# Designing an antibody Fv against a Salinarimonas DUF6455 protein

This site posed a mixed chemical problem. Greasy leucine and phenylalanine side chains lay among positively charged arginines, flanked by loops with backbone available for hydrogen bonding. A binder had to cover the nonpolar surface while accommodating the charges beside it. The target was a DUF6455 domain-containing protein from Salinarimonas, possibly a single domain of it. All complexes here were modeled, and all binding outcomes were predicted from those models rather than measured.

Target sequence: MLSILTARTQANAESFRRMCDRTGYDPARAGEHPLAFALAARRCVFCRRTEACRVYLETPGDEAPDFCPNAFFFETRGEI

Starting Fv: VH: EVKLEESGGGLVQPGGSMKLSCAASGFTFKHYDMDWVRQSPEKGLEWVAEIEYPKNDPAIHYAESVKGRFTVSRDDSKSSVYLQMNSLRAEDTGIYYCSGLALYYWGQGTLVTVSA VL: QVVLTQSPGIMSASPGEKVTITCSASSSNSFLYWFQQKPGTSPKLWIYSVSNLASGVPARFRGSGSGTSYSLTISRMEAEDAATYYCQQHFEDVTTFGGGTKLEIK

This is the structural model for those sequences.
Amino acid sequence: MLSILTARTQANAESFRRMCDRTGYDPARAGEHPLAFALAARRCVFCRRTEACRVYLETPGDEAPDFCPNAFFFETRGEI
Amino acid sequence: EVKLEESGGGLVQPGGSMKLSCAASGFTFKHYDMDWVRQSPEKGLEWVAEIEYPKNDPAIHYAESVKGRFTVSRDDSKSSVYLQMNSLRAEDTGIYYCSGLALYYWGQGTLVTVSA
Amino acid sequence: QVVLTQSPGIMSASPGEKVTITCSASSSNSFLYWFQQKPGTSPKLWIYSVSNLASGVPARFRGSGSGTSYSLTISRMEAEDAATYYCQQHFEDVTTFGGGTKLEIK
């Protein structure tokens, strides 16, 4: 992983894990599409939409995460 | 098969303008960030711009060397990304590549020559 | 501001020789990628996230490094490996390439 020191990028890494849980993506399956997983993780770490993501994760429901650059990764469960 | 095909390059005088196009096929274009990267013998590869997959208020980023002069845009209905280049300088000369999915897919490039 | 400094700029290697190309980054970042480019063609993703080979890349290639120092190594040079190699790093909103290393076959 990265040597990342900001509170935002640390919160983003946690949010990636929580988004995987919320959308049903099992990170243990990263080996099936390893490049897609690596790019999705990188995109989340540097994402500027941290607050929108936090609000989404704290709001129960099945709405699609329209704010999220990784929406397609989560929708397809790691397909490119 | 993923394809990215750039067009619109050519010869232009300093201070002039030019618009590059990139047509994409073989993947779901609207779900991917797109980049422009240029290449010259003097500088090698140089990232130019990124336009993220748009939701509300899509993020756009530029290299410092082109801010205020270049504008990237996308048209998801045509699976295309564009680069409007204004106030061109000799140092903007190079091959311009369209690239997608965090520099994973690349087109063949289009040559831009800025010369008096 | 991220700066990537590659070394050497140009080198030659004989078939079977071990080759090492280095990339010095001004910031520590494990989103360090390598691209291979042959004359007249577009760059190809070669190594991602420091050490992972892209699909189709021969096992003789290895990526390594941490902190600000990264390397691409070819265990046994082959003629088809002659190319220019670029390191690339993404940090926040900015993507940066190294200056490239032209690797030639003797």

Residues are numbered sequentially along each chain, not by an antibody convention. A script chose the mutations, and each step was made on, and compared with, the running best.

## Step 1: heavy-chain Asn56 to Thr

The predicted verdict was an improved binder. In CDR-H2, Asn56 had made no stable contact, whereas Thr hydrogen-bonded to the backbone of target Asp66 and Phe67. Heavy-chain Lys55 also gained packing against target Ala71 and Phe72 and a salt bridge to target Glu75. The branched threonine may have steadied the CDR against the target's loop. The mutation was carried forward.

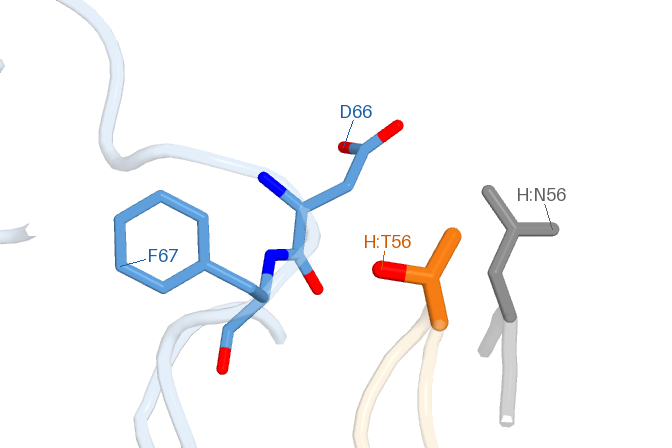
Heavy-chain Asn56 to Thr by target Asp66 and Phe67, with the old binder laid onto the new pose, the old side chain gray, the new orange and target residues blue. Each close-up shows one of several predicted models, with close polar atoms joined by dashes; some don't hold up in repeat predictions, and the text doesn't count them.

## Step 2: heavy-chain Tyr53 to Phe, light-chain Phe31 to Leu

Predicted target engagement fell sharply, and the complex could not be modeled reliably. Tyr53 in CDR-H2 had only grazed target Phe72, while Phe31 in CDR-L1 had lain against Arg42, Val45 and Phe46 on a target helix. Losing that ring was the likelier cause, though the pairing left this open. Both mutations were dropped.

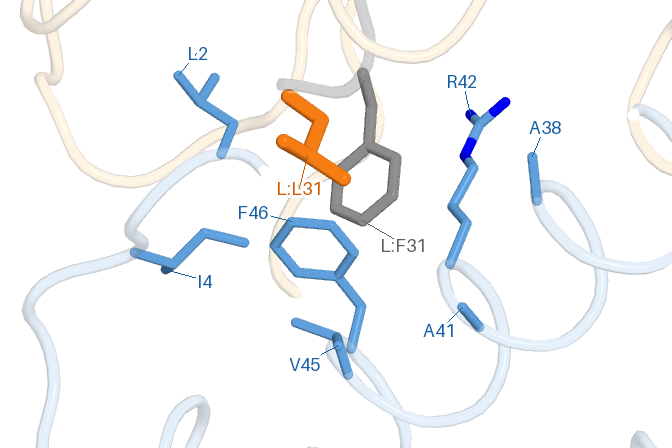
Light-chain Phe31 to Leu, with target residues including Arg42, Val45 and Phe46.

## Step 3: light-chain Phe31 to Ser

Bearing this mutation alone, the binder was predicted to bind far less strongly and had no dependable pose. A small, polar serine presumably could not cover target Val45, Phe46 and the hydrocarbon stem of Arg42. Phe31 stayed.

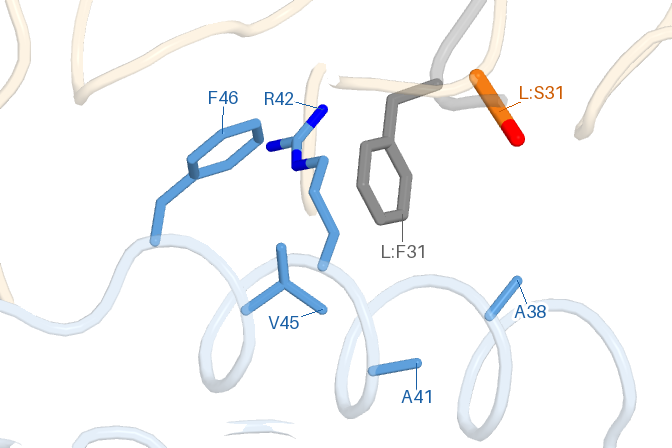
Light-chain Phe31 to Ser on the earlier pose, near target Arg42, Val45 and Phe46.

## Step 4: heavy-chain Tyr104 to Glu

This was likely a major setback. Tyr104 in CDR-H3 had rested on target Leu35, and with Glu no credible complex emerged. Putting a carboxylate against leucine probably cost both packing and hydration. Tyr104 was retained.

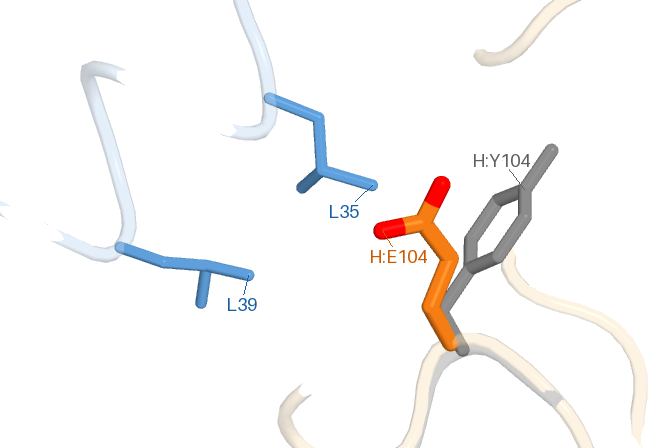
Heavy-chain Tyr104 to Glu on the earlier pose, near target Leu35 and Leu39.

## Step 5: heavy-chain Asp33 to Tyr, light-chain Glu92 to Asn

The computed verdict was a severely impaired binder, its placement uncertain. Asp33 in CDR-H1 had formed a salt bridge with target Arg43. Glu92 in CDR-L3 had paired with target Arg8 and Arg48 and packed against Phe46. Neutralizing both acids plausibly left those arginines unsatisfied, but the effects could not be separated. Neither mutation was kept.

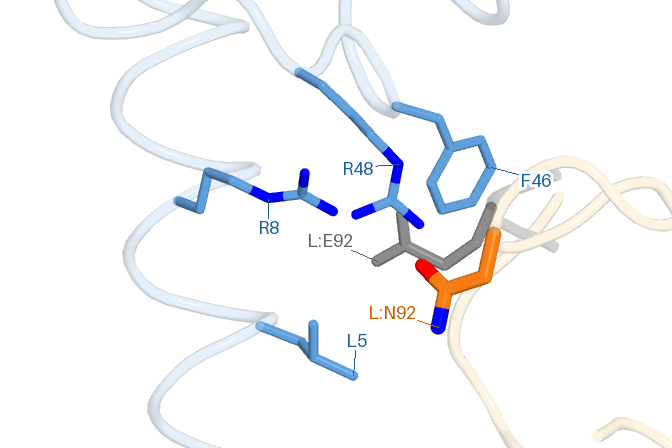
Light-chain Glu92 to Asn on the earlier pose, near target Arg8, Phe46 and Arg48.

## Step 6: light-chain Phe31 to Val

Modeled engagement was greatly reduced, again without a trustworthy pose. Valine was hydrophobic but probably too short to span target Arg42, Val45 and Phe46. Together with the Ser and Leu variants, this suggested a need for a broad aromatic face, so Phe31 remained.

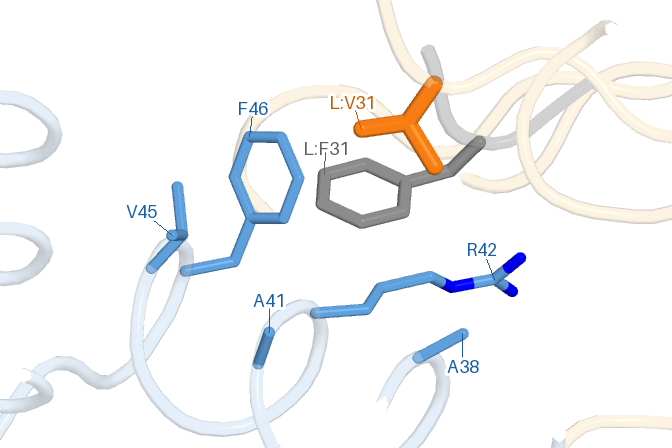
Light-chain Phe31 to Val beside target Arg42, Val45 and Phe46.

## Step 7: light-chain Phe91 to His

With this mutation, the binder was expected to bind more strongly. The CDR-L3 ring switched partners from target Phe46 to Leu2. Light-chain Ser26 and Ser28 gained backbone hydrogen bonds with that leucine, and light-chain Thr68 met target Met1, although light-chain Tyr33 lost target Leu39. The smaller, more polar ring may have let the target's N-terminus settle along CDR-L1. His91 joined the running best.

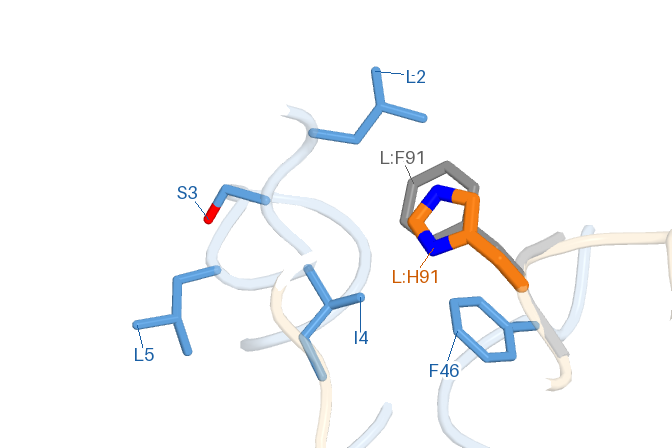
Light-chain Phe91 to His, with target Leu2 through Leu5 and Phe46.

## Step 8: heavy-chain Leu101 to Phe, light-chain Ala54 to Ile

The pair was likely an improvement. Leu101 in CDR-H3 had contacted target Leu39, while Phe also reached Leu35, Ala36 and Ile80, apparently filling a nonpolar patch. In CDR-L2, Ala54 had made no lasting contact and Ile merely brushed target Leu35. Heavy-chain Tyr53 gained target Pro69, and light-chain Tyr33 hydrogen-bonded to target Arg42, but heavy-chain Asp33 lost its salt bridge. Both mutations were kept, their separate contributions unknown.

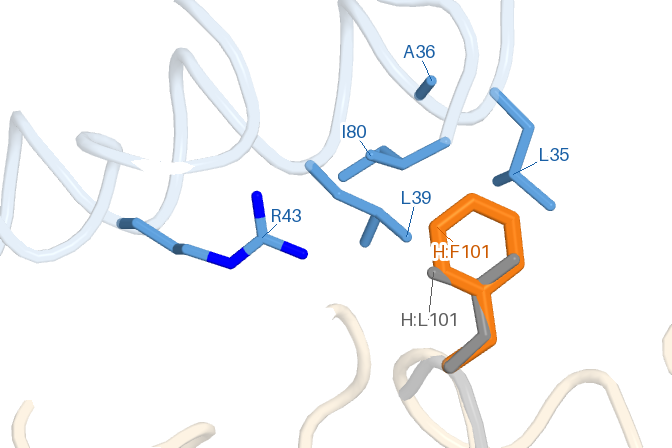
Heavy-chain Leu101 to Phe among target Leu35, Ala36, Leu39, Arg43 and Ile80.

## Step 9: heavy-chain Tyr32 to Gln, light-chain Asp93 to Pro

The predicted verdict was a much poorer binder. Gln32 in CDR-H1 largely gave up tyrosine's packing on target Ile80, and Pro93 in CDR-L3 lost the salt bridge to target Arg48. Light-chain Glu92 also lost its arginine partners, perhaps because proline distorted the loop. Heavy-chain Asp33 regained target Arg43 without rescuing the design, which was discarded.

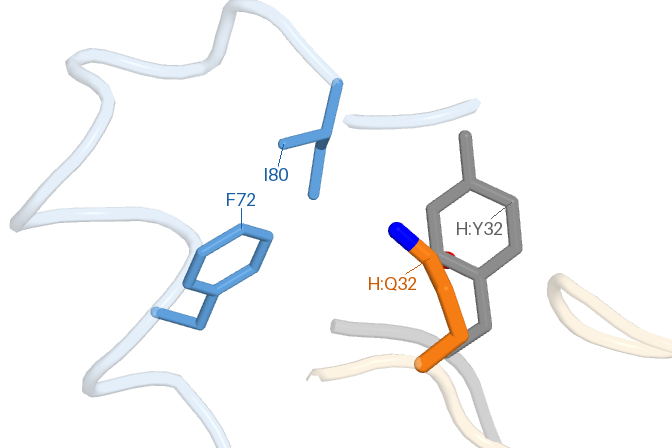
Heavy-chain Tyr32 to Gln near target Phe72 and Ile80.

## Step 10: light-chain Ser28 to Asp, light-chain Tyr48 to Leu

Computed engagement dropped steeply, leaving no convincing binding mode. Ser28 had hydrogen-bonded through its backbone to target Leu2 and Ser3, and framework Tyr48 had covered target Pro34, Leu35 and Ala38. Either the added charge or the missing ring could have been responsible. Neither went forward.

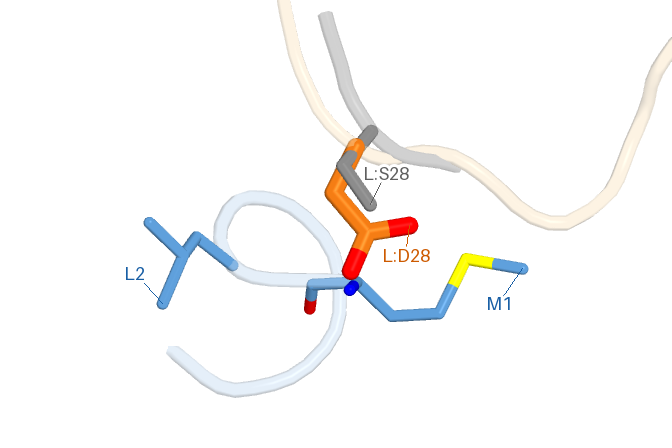
Light-chain Ser28 to Asp on the earlier pose, near target Met1 and Leu2.

## Step 11: heavy-chain Tyr53 to Lys, heavy-chain Lys55 to Arg, light-chain Tyr33 to Asp

Carrying these mutations, the binder was predicted to bind much more weakly, and its pose shifted. Lys53 hydrogen-bonded to the backbone of target Asp66 but gave up tyrosine's contacts with Pro69, Asn70 and Phe72. Arg55 lost the salt bridge to target Glu75 and approached target Arg49, a probable repulsion. Light-chain Asp33 turned a hydrogen bond with target Arg42 into a salt bridge, evidently too little to compensate. The set was rejected.

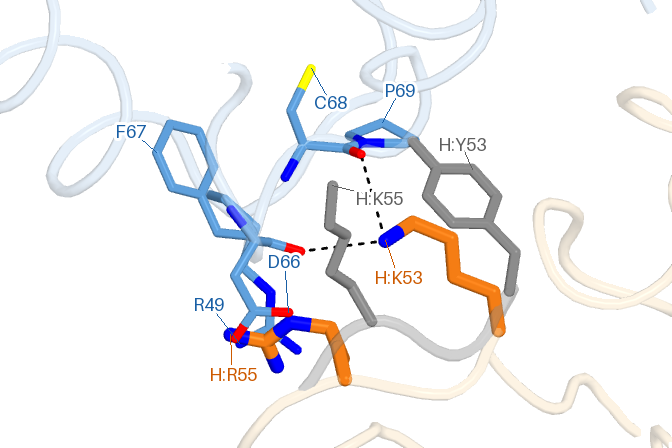
Heavy-chain Tyr53 to Lys and Lys55 to Arg, with the old binder laid onto the new pose, near target Arg49 and Asp66 through Pro69.

## Step 12: heavy-chain His31 to Leu, Lys55 to Ser and Thr56 to Tyr

This combination was likely a setback. Leu31 kept target Phe72 but lost Ile80. Ser55 retained none of lysine's packing or its salt bridge, and Tyr56 only skimmed target Asp66 and Phe67, where threonine had hydrogen-bonded. CDR-H2 seemed to have loosened its hold, despite gains by heavy-chain Asp33 and Asp57. The running best stood.

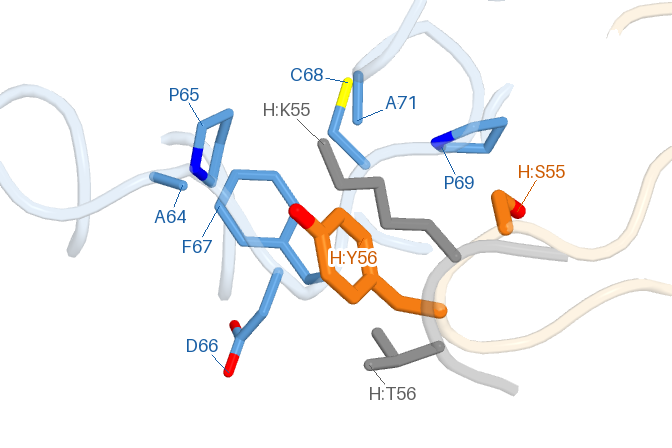
Heavy-chain Lys55 to Ser and Thr56 to Tyr, with target Ala64 through Pro69 and Ala71.

## Step 13: heavy-chain Lys30 to Leu, light-chain Asp93 to Glu

The modeled verdict was a roughly equivalent binder. Leu30 had less contact with target Phe72 than lysine had, while Glu93 preserved the salt bridge to target Arg48. This suggested that charge mattered more than length at light-chain position 93. Neither mutation was adopted.

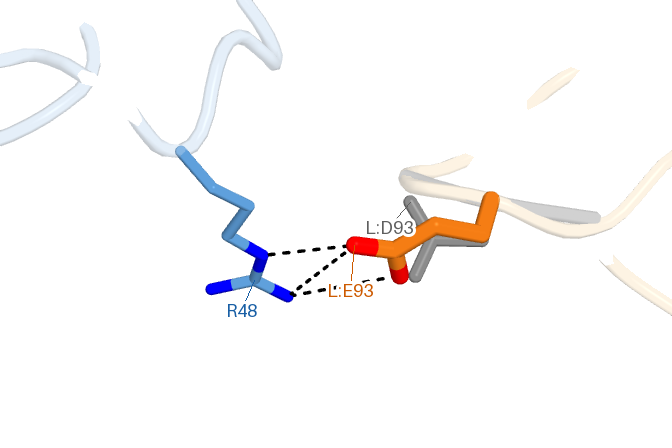
Light-chain Asp93 to Glu beside target Arg48.

## Step 14: heavy-chain Phe101 to Leu, light-chain Asn29 to Val

Predicted engagement was reduced. Leu101 held only target Leu39, surrendering Leu35, Ala36 and Ile80. Val29 in CDR-L1 lost asparagine's faint contacts with the target's N-terminus and Phe46. The result agreed with step 8 in favoring the larger ring, though again without isolating it. Both mutations were dropped.

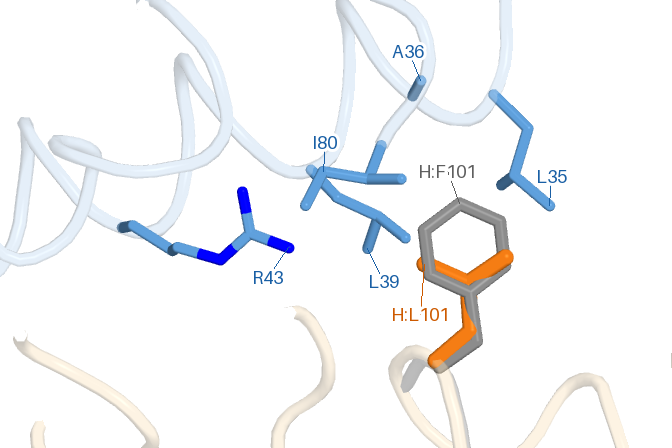
Heavy-chain Phe101 to Leu among target Leu35, Ala36, Leu39, Arg43 and Ile80.

## Step 15: heavy-chain Lys30 to Arg, heavy-chain Ala102 to Gly, light-chain Glu92 to Asp

With these mutations, the binder was expected to bind more tightly. Arg30 and Gly102 both loosened their predecessors' packing, on target Phe72 and Leu39 respectively. Asp92 kept the salt bridges to target Arg8 and Arg48 but left Phe46. Heavy-chain Tyr53 and Lys55 gained hydrogen bonds to the backbone of target Cys68 and Phe67, respectively, as Lys55 shifted its packing to Pro69. The contacts did not clearly explain the gain. All three mutations were carried forward.

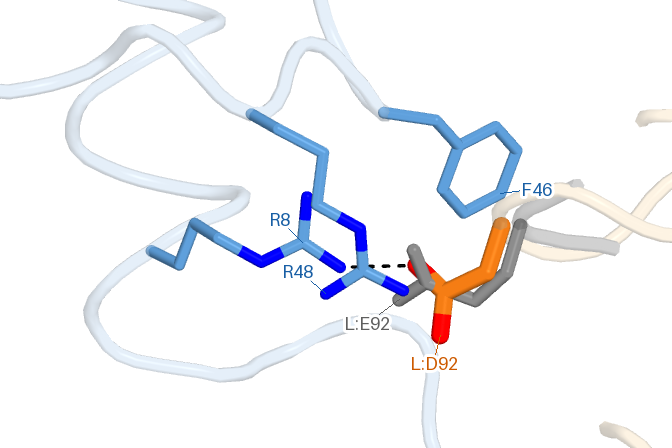
Light-chain Glu92 to Asp near target Arg8, Phe46 and Arg48.

## Step 16: heavy-chain Tyr53 to Ala

This was likely a wash. Alanine still touched target Phe72 but lost the packing on Pro69 and the hydrogen bonds to the backbone of Cys68 and Ala71. Those contacts apparently contributed little net benefit in this design. Tyr53 was left in place.

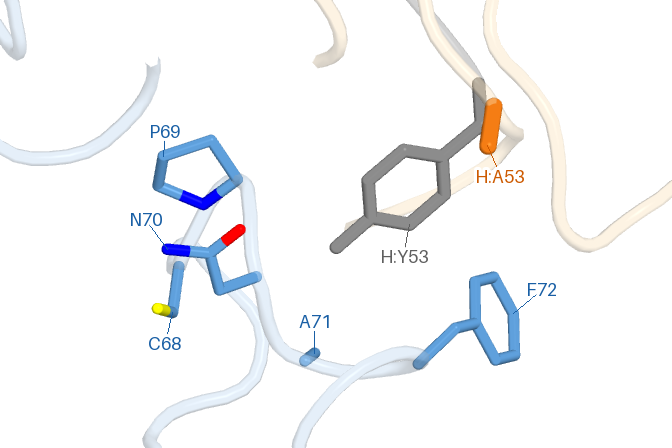
Heavy-chain Tyr53 to Ala beside target Cys68 through Phe72.

## Step 17: light-chain Tyr48 to Trp

The computed verdict was a badly impaired binder. Trp still contacted target Pro34, Leu35 and Ala38, while light-chain Tyr33 lost its hydrogen bond to target Arg42. That hardly explained so large a drop, but with step 10 it hinted that the site suited tyrosine's particular shape. Tyr48 stayed.

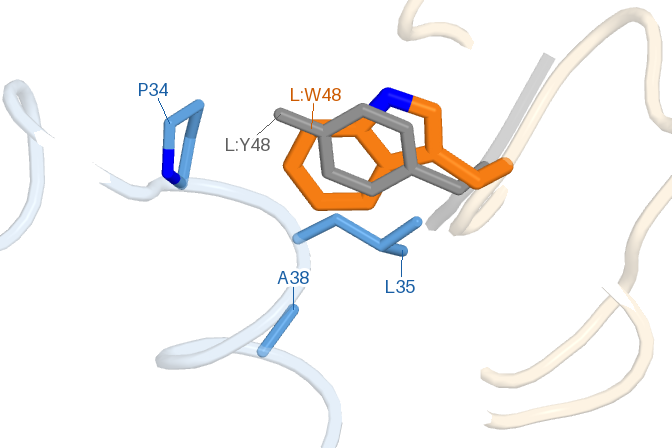
Light-chain Tyr48 to Trp against target Pro34, Leu35 and Ala38.

## Step 18: light-chain Ser27 to Trp

Predicted engagement was comparable to the running best. Ser27 in CDR-L1 had touched target Leu2, whereas Trp made no persistent contact, so the added bulk seemed to go unused. It was not adopted.

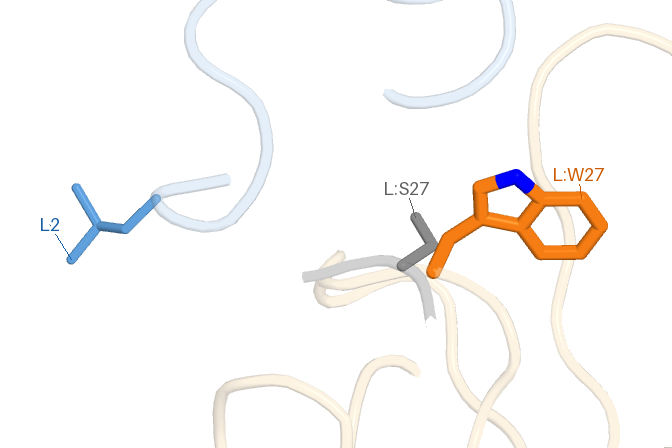
Light-chain Ser27 to Trp near target Leu2.

## The resulting design

The best design overall came from step 15. It was predicted to be far better than the start, with a confidently modeled interface. It carried heavy-chain Arg30, Thr56, Phe101 and Gly102, and light-chain Ile54, His91 and Asp92.

Final Fv: VH: EVKLEESGGGLVQPGGSMKLSCAASGFTFRHYDMDWVRQSPEKGLEWVAEIEYPKTDPAIHYAESVKGRFTVSRDDSKSSVYLQMNSLRAEDTGIYYCSGFGLYYWGQGTLVTVSA VL: QVVLTQSPGIMSASPGEKVTITCSASSSNSFLYWFQQKPGTSPKLWIYSVSNLISGVPARFRGSGSGTSYSLTISRMEAEDAATYYCQQHHDDVTTFGGGTKLEIK

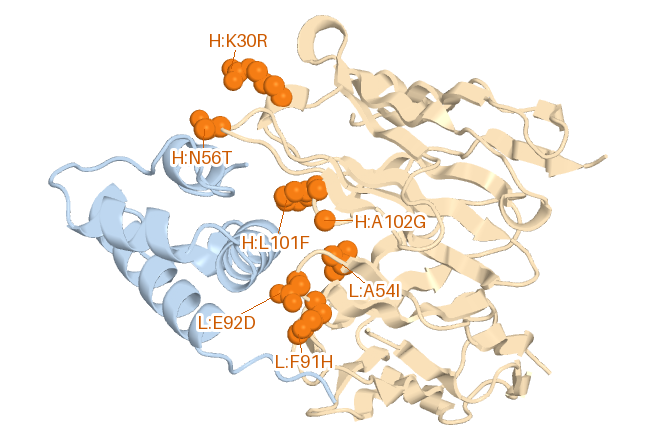
The whole final complex, with the target pale blue, the binder pale orange and side chains differing from the start as orange spheres.

## What this target wants

The predictions favored aromatic rings over the target's helical surface: light-chain Phe31 on Arg42, Val45 and Phe46, light-chain Tyr48 and heavy-chain Tyr104 around Leu35, and probably heavy-chain Phe101 between Leu35, Leu39 and Ile80. They also favored acids at light-chain 92 and 93 facing target Arg8 and Arg48, with either Asp or Glu tolerated.

Along the target's loops, the models preferred backbone hydrogen bonding. Heavy-chain Thr56 and Lys55 held target Asp66 and Phe67, while light-chain Ser26 and Ser28 held target Leu2, apparently helped by light-chain His91. Heavy-chain 30 and 53 and light-chain 27 looked more permissive, and the salt bridge to target Arg43 appeared dispensable.

The predictions argued against shrinking light-chain Phe31, enlarging light-chain Tyr48 or placing an acid against target Leu35. Less certainly, since these changes came in combinations, they disfavored removing the CDR-L3 acids or bringing positive charge close to target Arg49.